Mutations in an antibody Fv against a bacterial HEPN domain-containing protein

The target was a bacterial HEPN domain-containing protein, or one domain of it: MSLEESERKELISYRLDEARETIADVQLLIDNDRLRAAVNRIYYGMFYSLLALGLAYQFETSKHQQLLGWFNKNFIHEGLIDPKFGKIINKASNRRTQGDYESYVEFNKEVILEMFVEMQEFISEIERCLNQE

The starting Fv, with its heavy (HC) and light (LC) chains each numbered sequentially: VH: QVQLVQSGAEVKKPGASVKVSCKASGYNTFLQAYHWVRQAPGQGLEWMGRISLYYGNTKYAPRLQDRVTMTRDTSTSTVYMELSSLRSEDTAVYYCARSDGIGPGPGGYWGQGTTVTVSS VL: DVVMTQSPLSLPVTLGQPASISCKSSQSLLDSQGDNDLNWFQQRPGQSPRRLIYEASNRASGVPDRFSGSGSGTDFTLKISRVEAEDVGVYYCMQSLSTTKTFGQGTRLEIK

All structures and effects on binding were computed rather than measured, so they may not hold in an experiment.

The first mutant, HC Tyr55 to Gly with LC Asp37 to Tyr, was predicted to bind more weakly than the starting design. HC Tyr55 had rested against target Leu80 and Ile81 and hydrogen-bonded to target Glu125, and glycine kept none of this. LC Tyr37 still lay against target Lys73, but without the aspartate's salt bridge. Either the lost packing or the lost charge pairing could have been responsible.

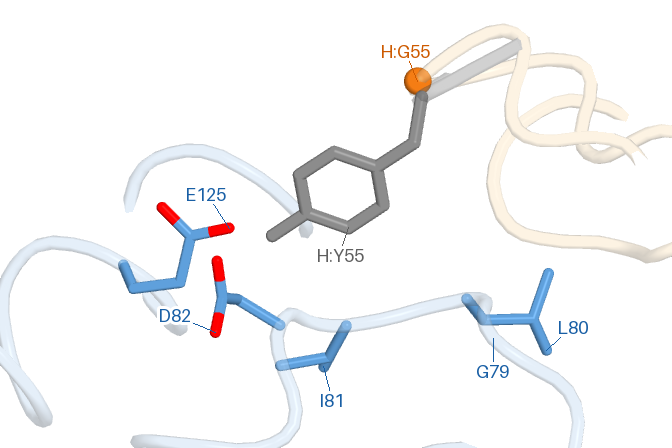
HC Tyr55 (gray) to Gly (orange), with target Leu80, Ile81 and Glu125 among the residues in blue. These views use one predicted model apiece and draw its polar contacts as dashes; some don't hold up in repeat predictions, and the text doesn't count them.

Combining HC Ile102 to Asn with HC Pro104 to Tyr was strongly disfavored by the calculation. Ile102 had only grazed target Asn74, while Pro104 had sat against target Lys73 and Glu78. The mutant could not be placed on the target reliably, so there were no new contacts to interpret. One possibility was that the substitutions disturbed the shape of CDR-H3.

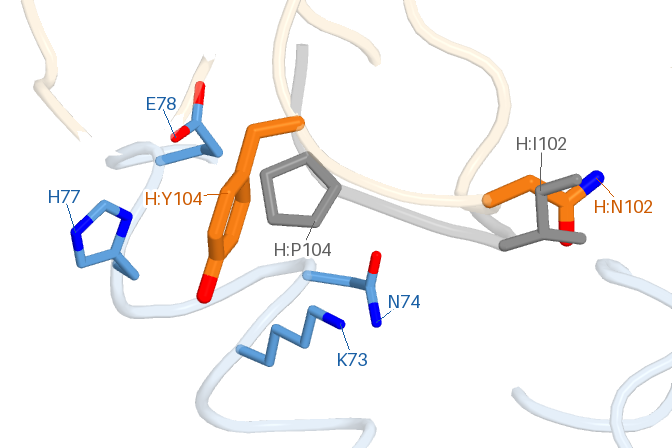
HC Ile102 to Asn and HC Pro104 to Tyr, with target Lys73, Asn74, His77 and Glu78.

With HC Gln32 to Trp and HC Tyr55 to Ser, predicted binding was reduced. Trp32 leaned on target Tyr57 as the glutamine had, but the short Ser55 hardly reached target Leu80 and gave up Ile81 and Glu125. HC Tyr54 took over the hydrogen bond to target Glu125, while HC Asn28 and Thr29 lost their backbone bonds to target Glu133. Lost packing at HC position 55 was again a plausible cause, though the tryptophan may also have unsettled CDR-H1.

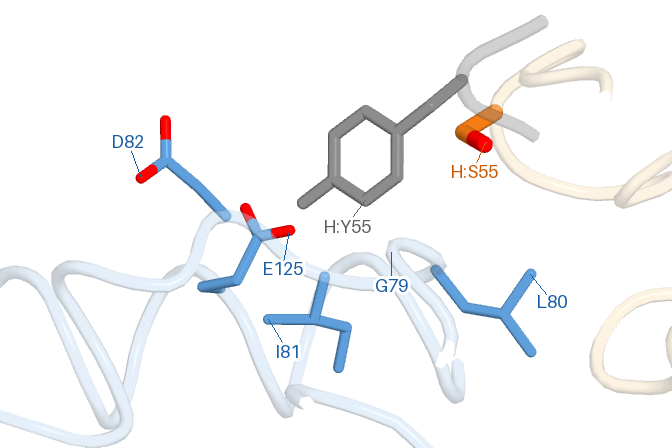
HC Tyr55 to Ser, beside target Leu80, Ile81 and Glu125.

LC Gln33 to Asn, made alone, came out ahead in the prediction. Both amides lay against target Gly69, but asparagine, shorter by a methylene group, also hydrogen-bonded to its backbone. Glycine leaves its main chain relatively exposed, and the shorter amide apparently had a suitable reach for it. This mutant replaced the starting sequence as the working design.

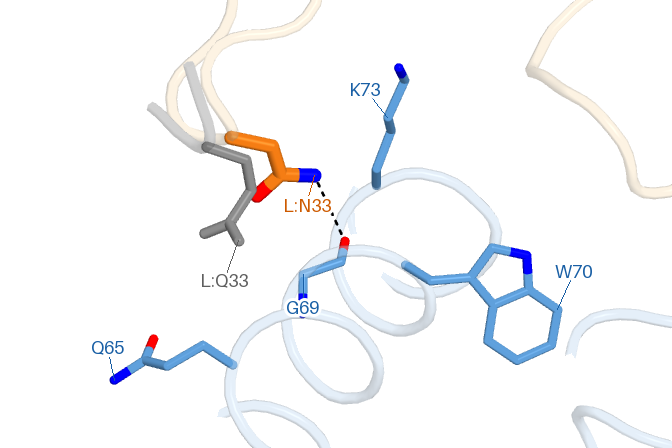
LC Gln33 to Asn, with target Gln65, Gly69, Trp70 and Lys73.

The pair LC Asp31 to Trp and LC Asn33 to Ser was predicted to be highly deleterious. Tryptophan spread over target Lys73 and His77 but could not replace the aspartate's salt bridge to that lysine, and serine lost both the hydrogen bond and the packing at target Gly69. This suggested that charge pairing and a well-placed polar group were worth more to CDR-L1 than added aromatic surface, although the mutations were not tested apart.

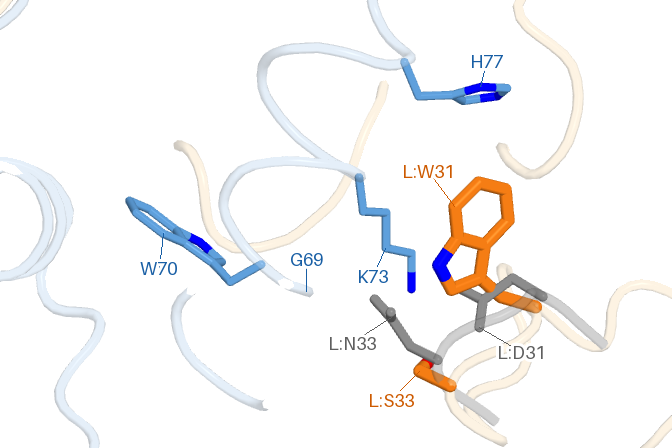
LC Asp31 to Trp and LC Asn33 to Ser, near target Gly69, Trp70, Lys73 and His77.

HC Leu53 to Phe together with HC Tyr55 to Arg was favored by the calculation. Neither residue at HC position 53 made lasting contact with the target. Arg55 preserved the packing on target Leu80 and Ile81, as its long aliphatic stem allows, and hydrogen-bonded to the backbone of target Gly79 instead of to Glu125. Nearby, HC Tyr54 picked up target Glu125 and HC Ser52 settled against target Leu80. CDR-H2 as a whole seemed to fit better, perhaps with indirect help from Phe53, and both mutations were carried forward.

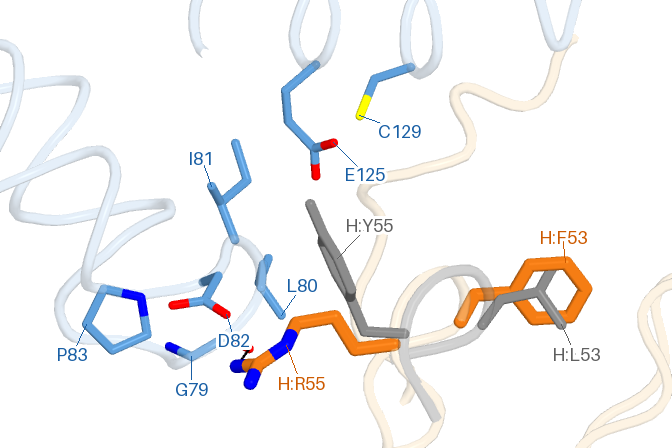
HC Leu53 to Phe and HC Tyr55 to Arg, with target Gly79 through Pro83, Glu125 and Cys129.

A mutant carrying HC Leu31 to His and HC Gln32 to Gly fell behind the working design in the prediction. Leu31 had nestled among target Phe75, Ile81 and Cys129. Histidine kept Cys129 and the backbone bond to target Tyr57, and added contacts with Tyr57 and Leu130, but left Phe75 and Ile81. Gly32 lost the glutamine's hydrogen bond and most of its packing at target Tyr57, and the backbone bond from HC Gly103 to target Asn74 also disappeared. A polar ring probably suited the hydrophobic patch less well than leucine, and glycine may have loosened the loop.

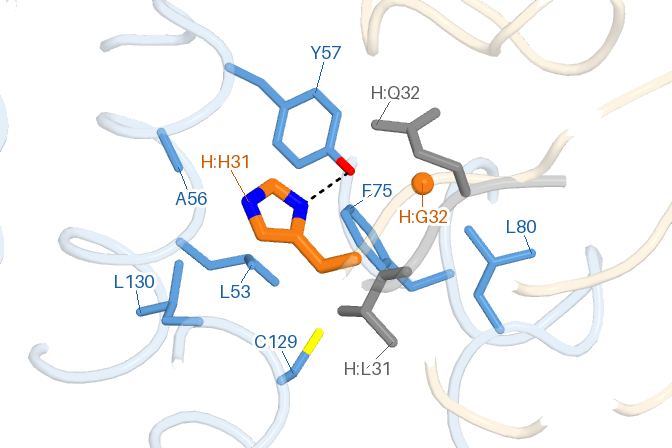
HC Leu31 to His and HC Gln32 to Gly, among target Tyr57, Phe75, Leu80, Cys129 and Leu130.

Pairing HC Thr29 to Ser with the reversion HC Arg55 to Tyr reduced predicted binding. Ser29 found a hydrogen bond to target Tyr57, where threonine had made no stable contact. Tyr55 regained target Glu125 at the expense of the Gly79 backbone bond. Meanwhile HC Tyr54 lost its packing against target Arg128 and Cys129, and HC Leu31 lost its backbone bond to target Tyr57. The result fitted a preference for arginine at HC position 55 without ruling out a cost from the serine.

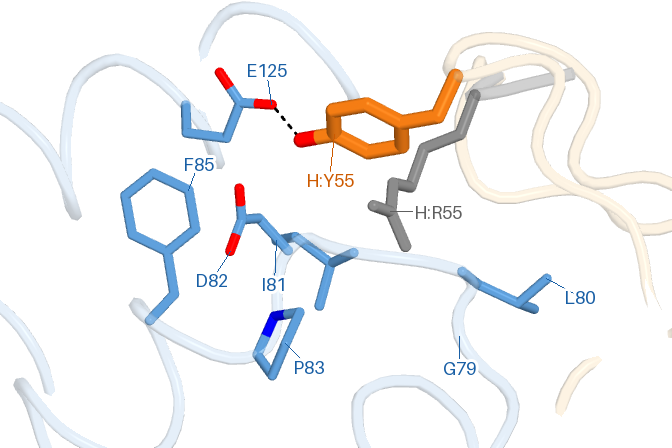
HC Arg55 to Tyr, alongside target Gly79, Leu80, Ile81 and Glu125.

The single mutation LC Lys101 to Asn was predicted to be neutral and was not kept. It removed a salt bridge to target Glu78, and the asparagine found no steady partner, while HC Arg55 gained contact with target Asp82. The bridge evidently contributed little on balance, as can happen when the cost of removing water from charged groups offsets their attraction.

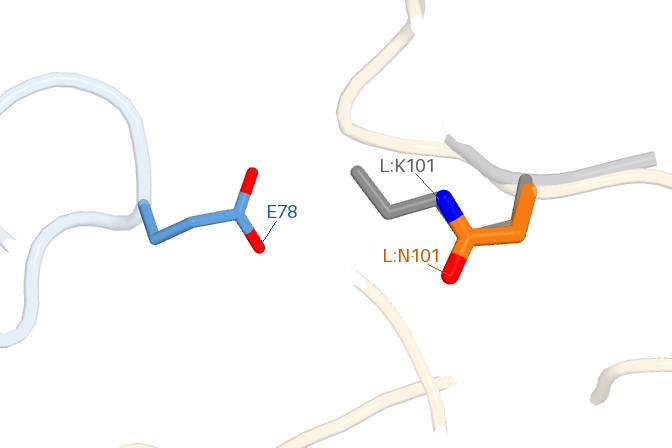
LC Lys101 to Asn, with target Glu78.

The mutant with HC Gln32 to Asn and HC Gly103 to Ala was predicted to bind more tightly and became the working design. The contacts did not explain the gain. Asn32 only brushed target Tyr57 and Leu80, whereas glutamine had packed against Tyr57 and hydrogen-bonded to it, and Ala103 made the same backbone bond to target Asn74 as glycine. Alanine might have steadied CDR-H3 by restricting its backbone, but neither mutation could be credited alone.

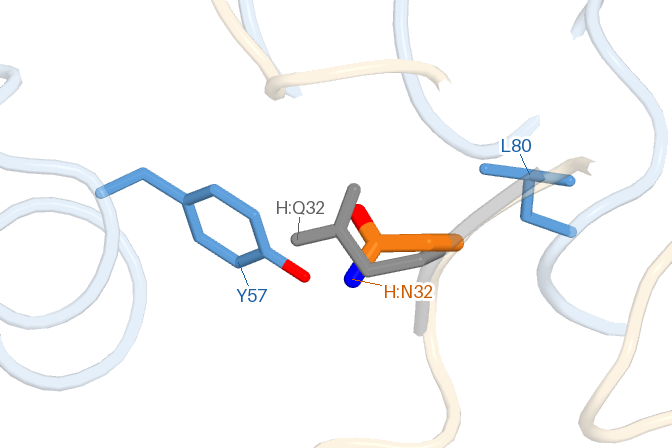
HC Gln32 to Asn, near target Tyr57 and Leu80.

The calculation disfavored HC Arg55 to Asn combined with HC Pro104 to Leu. Asn55 hydrogen-bonded to the backbone of target Gly79 and Leu80 but lacked the arginine's packing along Leu80, Ile81 and Asp82. Leu104 kept the proline's contacts with target Lys73 and Glu78 and added Asn74, while HC Ala103 lost its backbone bond to that residue. Polar bonds from a short side chain seemed a poor substitute for packing at HC position 55, though the change in CDR-H3 may have contributed.

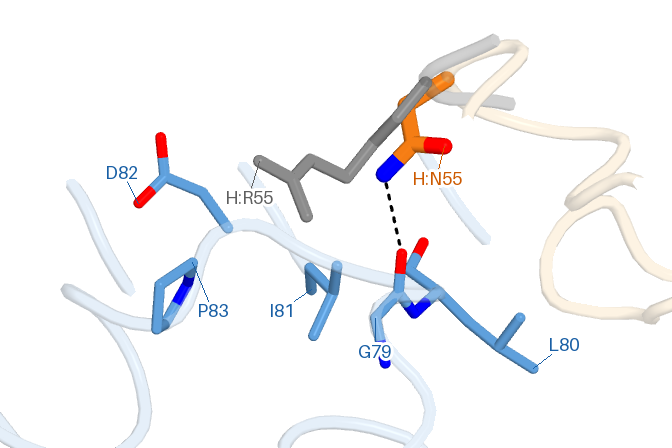
HC Arg55 to Asn, beside target Gly79 through Pro83.

Predicted binding was essentially unchanged by HC Ser52 to Ala with HC Pro104 to Val, and neither was retained. Alanine met target Leu80 as serine had, and HC Asn28 gained contacts with target Ala56, Tyr57 and Glu133. Valine behaved like the earlier leucine, touching target Lys73, Asn74 and Glu78 while the HC Ala103 backbone bond was lost. That this pattern was tolerated here pointed toward HC Asn55 as the likelier problem in the preceding mutant.

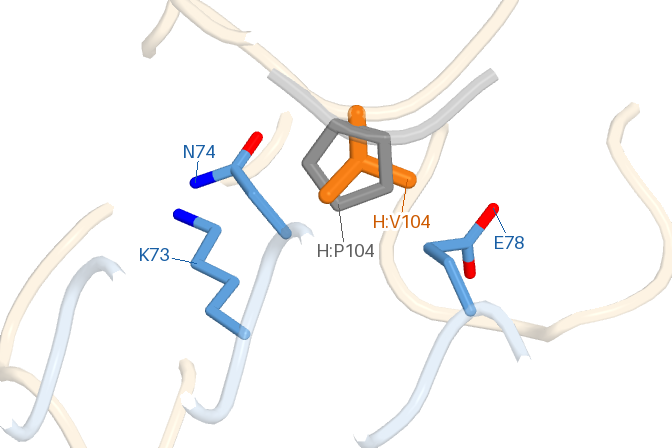
HC Pro104 to Val, with target Lys73, Asn74 and Glu78.

LC Asn33 to Tyr came out about level with the working design in the prediction. The ring stayed against target Gly69 and extended to Lys73 and His77, but the hydrogen bond to the Gly69 backbone was gone. Broader packing appeared to compensate for the lost bond and no more, and asparagine stayed in place.

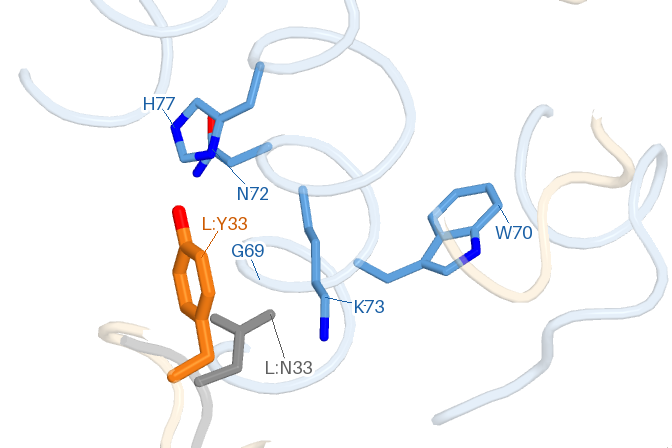
LC Asn33 to Tyr, near target Gly69, Lys73 and His77.

HC Thr29 to Leu with HC Ala33 to Trp was neither favored nor disfavored by the calculation. Thr29 had only skimmed target Tyr57 and Gln132, and leucine made no persistent contact. Trp33 kept the alanine's contact with target Leu80, reached Glu78 and Gly79, and hydrogen-bonded to the Glu78 backbone. HC Arg50 also gained a salt bridge to target Glu78, but HC Ser52 lost its packing on target Leu80 and HC Ala103 its bond to target Asn74. Gains and losses may have cancelled, and the pair was not carried forward.

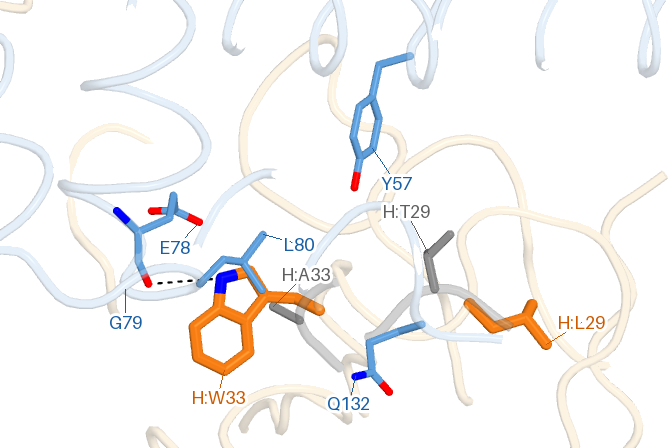
HC Thr29 to Leu and HC Ala33 to Trp, with target Tyr57, Glu78, Gly79, Leu80 and Gln132.

Changing HC Asn32 to Tyr was predicted to be neutral. Tyrosine lay against target Tyr57, which the asparagine had scarcely reached. Closer contact with that ring therefore seemed to offer little by itself, and the working design was left as it was.

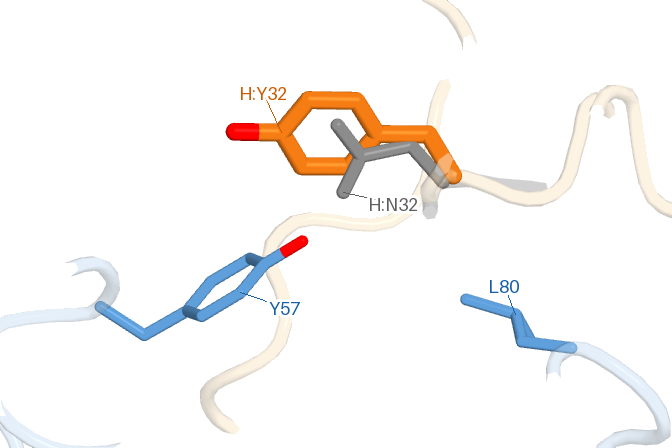
HC Asn32 to Tyr, beside target Tyr57 and Leu80.

The best design overall carried HC Gln32 to Asn, HC Leu53 to Phe, HC Tyr55 to Arg, HC Gly103 to Ala and LC Gln33 to Asn. It came out far ahead of the starting design in the prediction, with a confidently modelled interface.

Its sequence was: VH: QVQLVQSGAEVKKPGASVKVSCKASGYNTFLNAYHWVRQAPGQGLEWMGRISFYRGNTKYAPRLQDRVTMTRDTSTSTVYMELSSLRSEDTAVYYCARSDGIAPGPGGYWGQGTTVTVSS VL: DVVMTQSPLSLPVTLGQPASISCKSSQSLLDSNGDNDLNWFQQRPGQSPRRLIYEASNRASGVPDRFSGSGSGTDFTLKISRVEAEDVGVYYCMQSLSTTKTFGQGTRLEIK

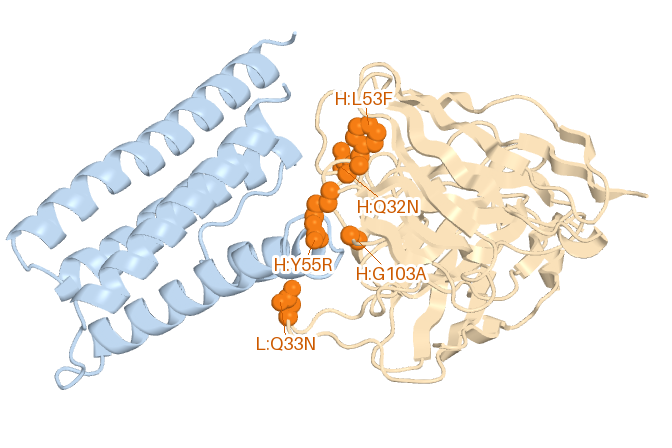
The whole final complex, with the target in pale blue, the binder in pale orange and the side chains that differ from the start as orange spheres.

Taken together, the predictions favored a binder that covered the target's hydrophobic surface around Phe75, Leu80, Ile81 and Cys129 and hydrogen-bonded to exposed backbone nearby. That meant an aliphatic side chain such as leucine at HC position 31, and a long one at HC position 55, preferably arginine, which could both pack and reach the target's Gly79 backbone. HC Tyr54, never varied, covered target Glu125, Arg128 and Cys129. Around target Lys73, the favored designs kept an acidic cluster of LC Asp31, Asp35, Asp37 and Glu55. LC position 33 was served about equally by asparagine bonding to target Gly69 or by tyrosine packing more widely, and HC Asn32 and Ala103 were favored as a pair.

The calculation disfavored mutants that put a short residue at HC position 55, swapped LC Asp31 or Asp37 for an aromatic, combined HC His31 with Gly32, or combined HC Asn102 with Tyr104. All of these were double mutants, so the blame on any one residue remained an inference. Extra aromatic bulk at HC positions 32 and 33 brought no predicted gain in the mutants tried, and the salt bridge from LC Lys101 to target Glu78 appeared dispensable.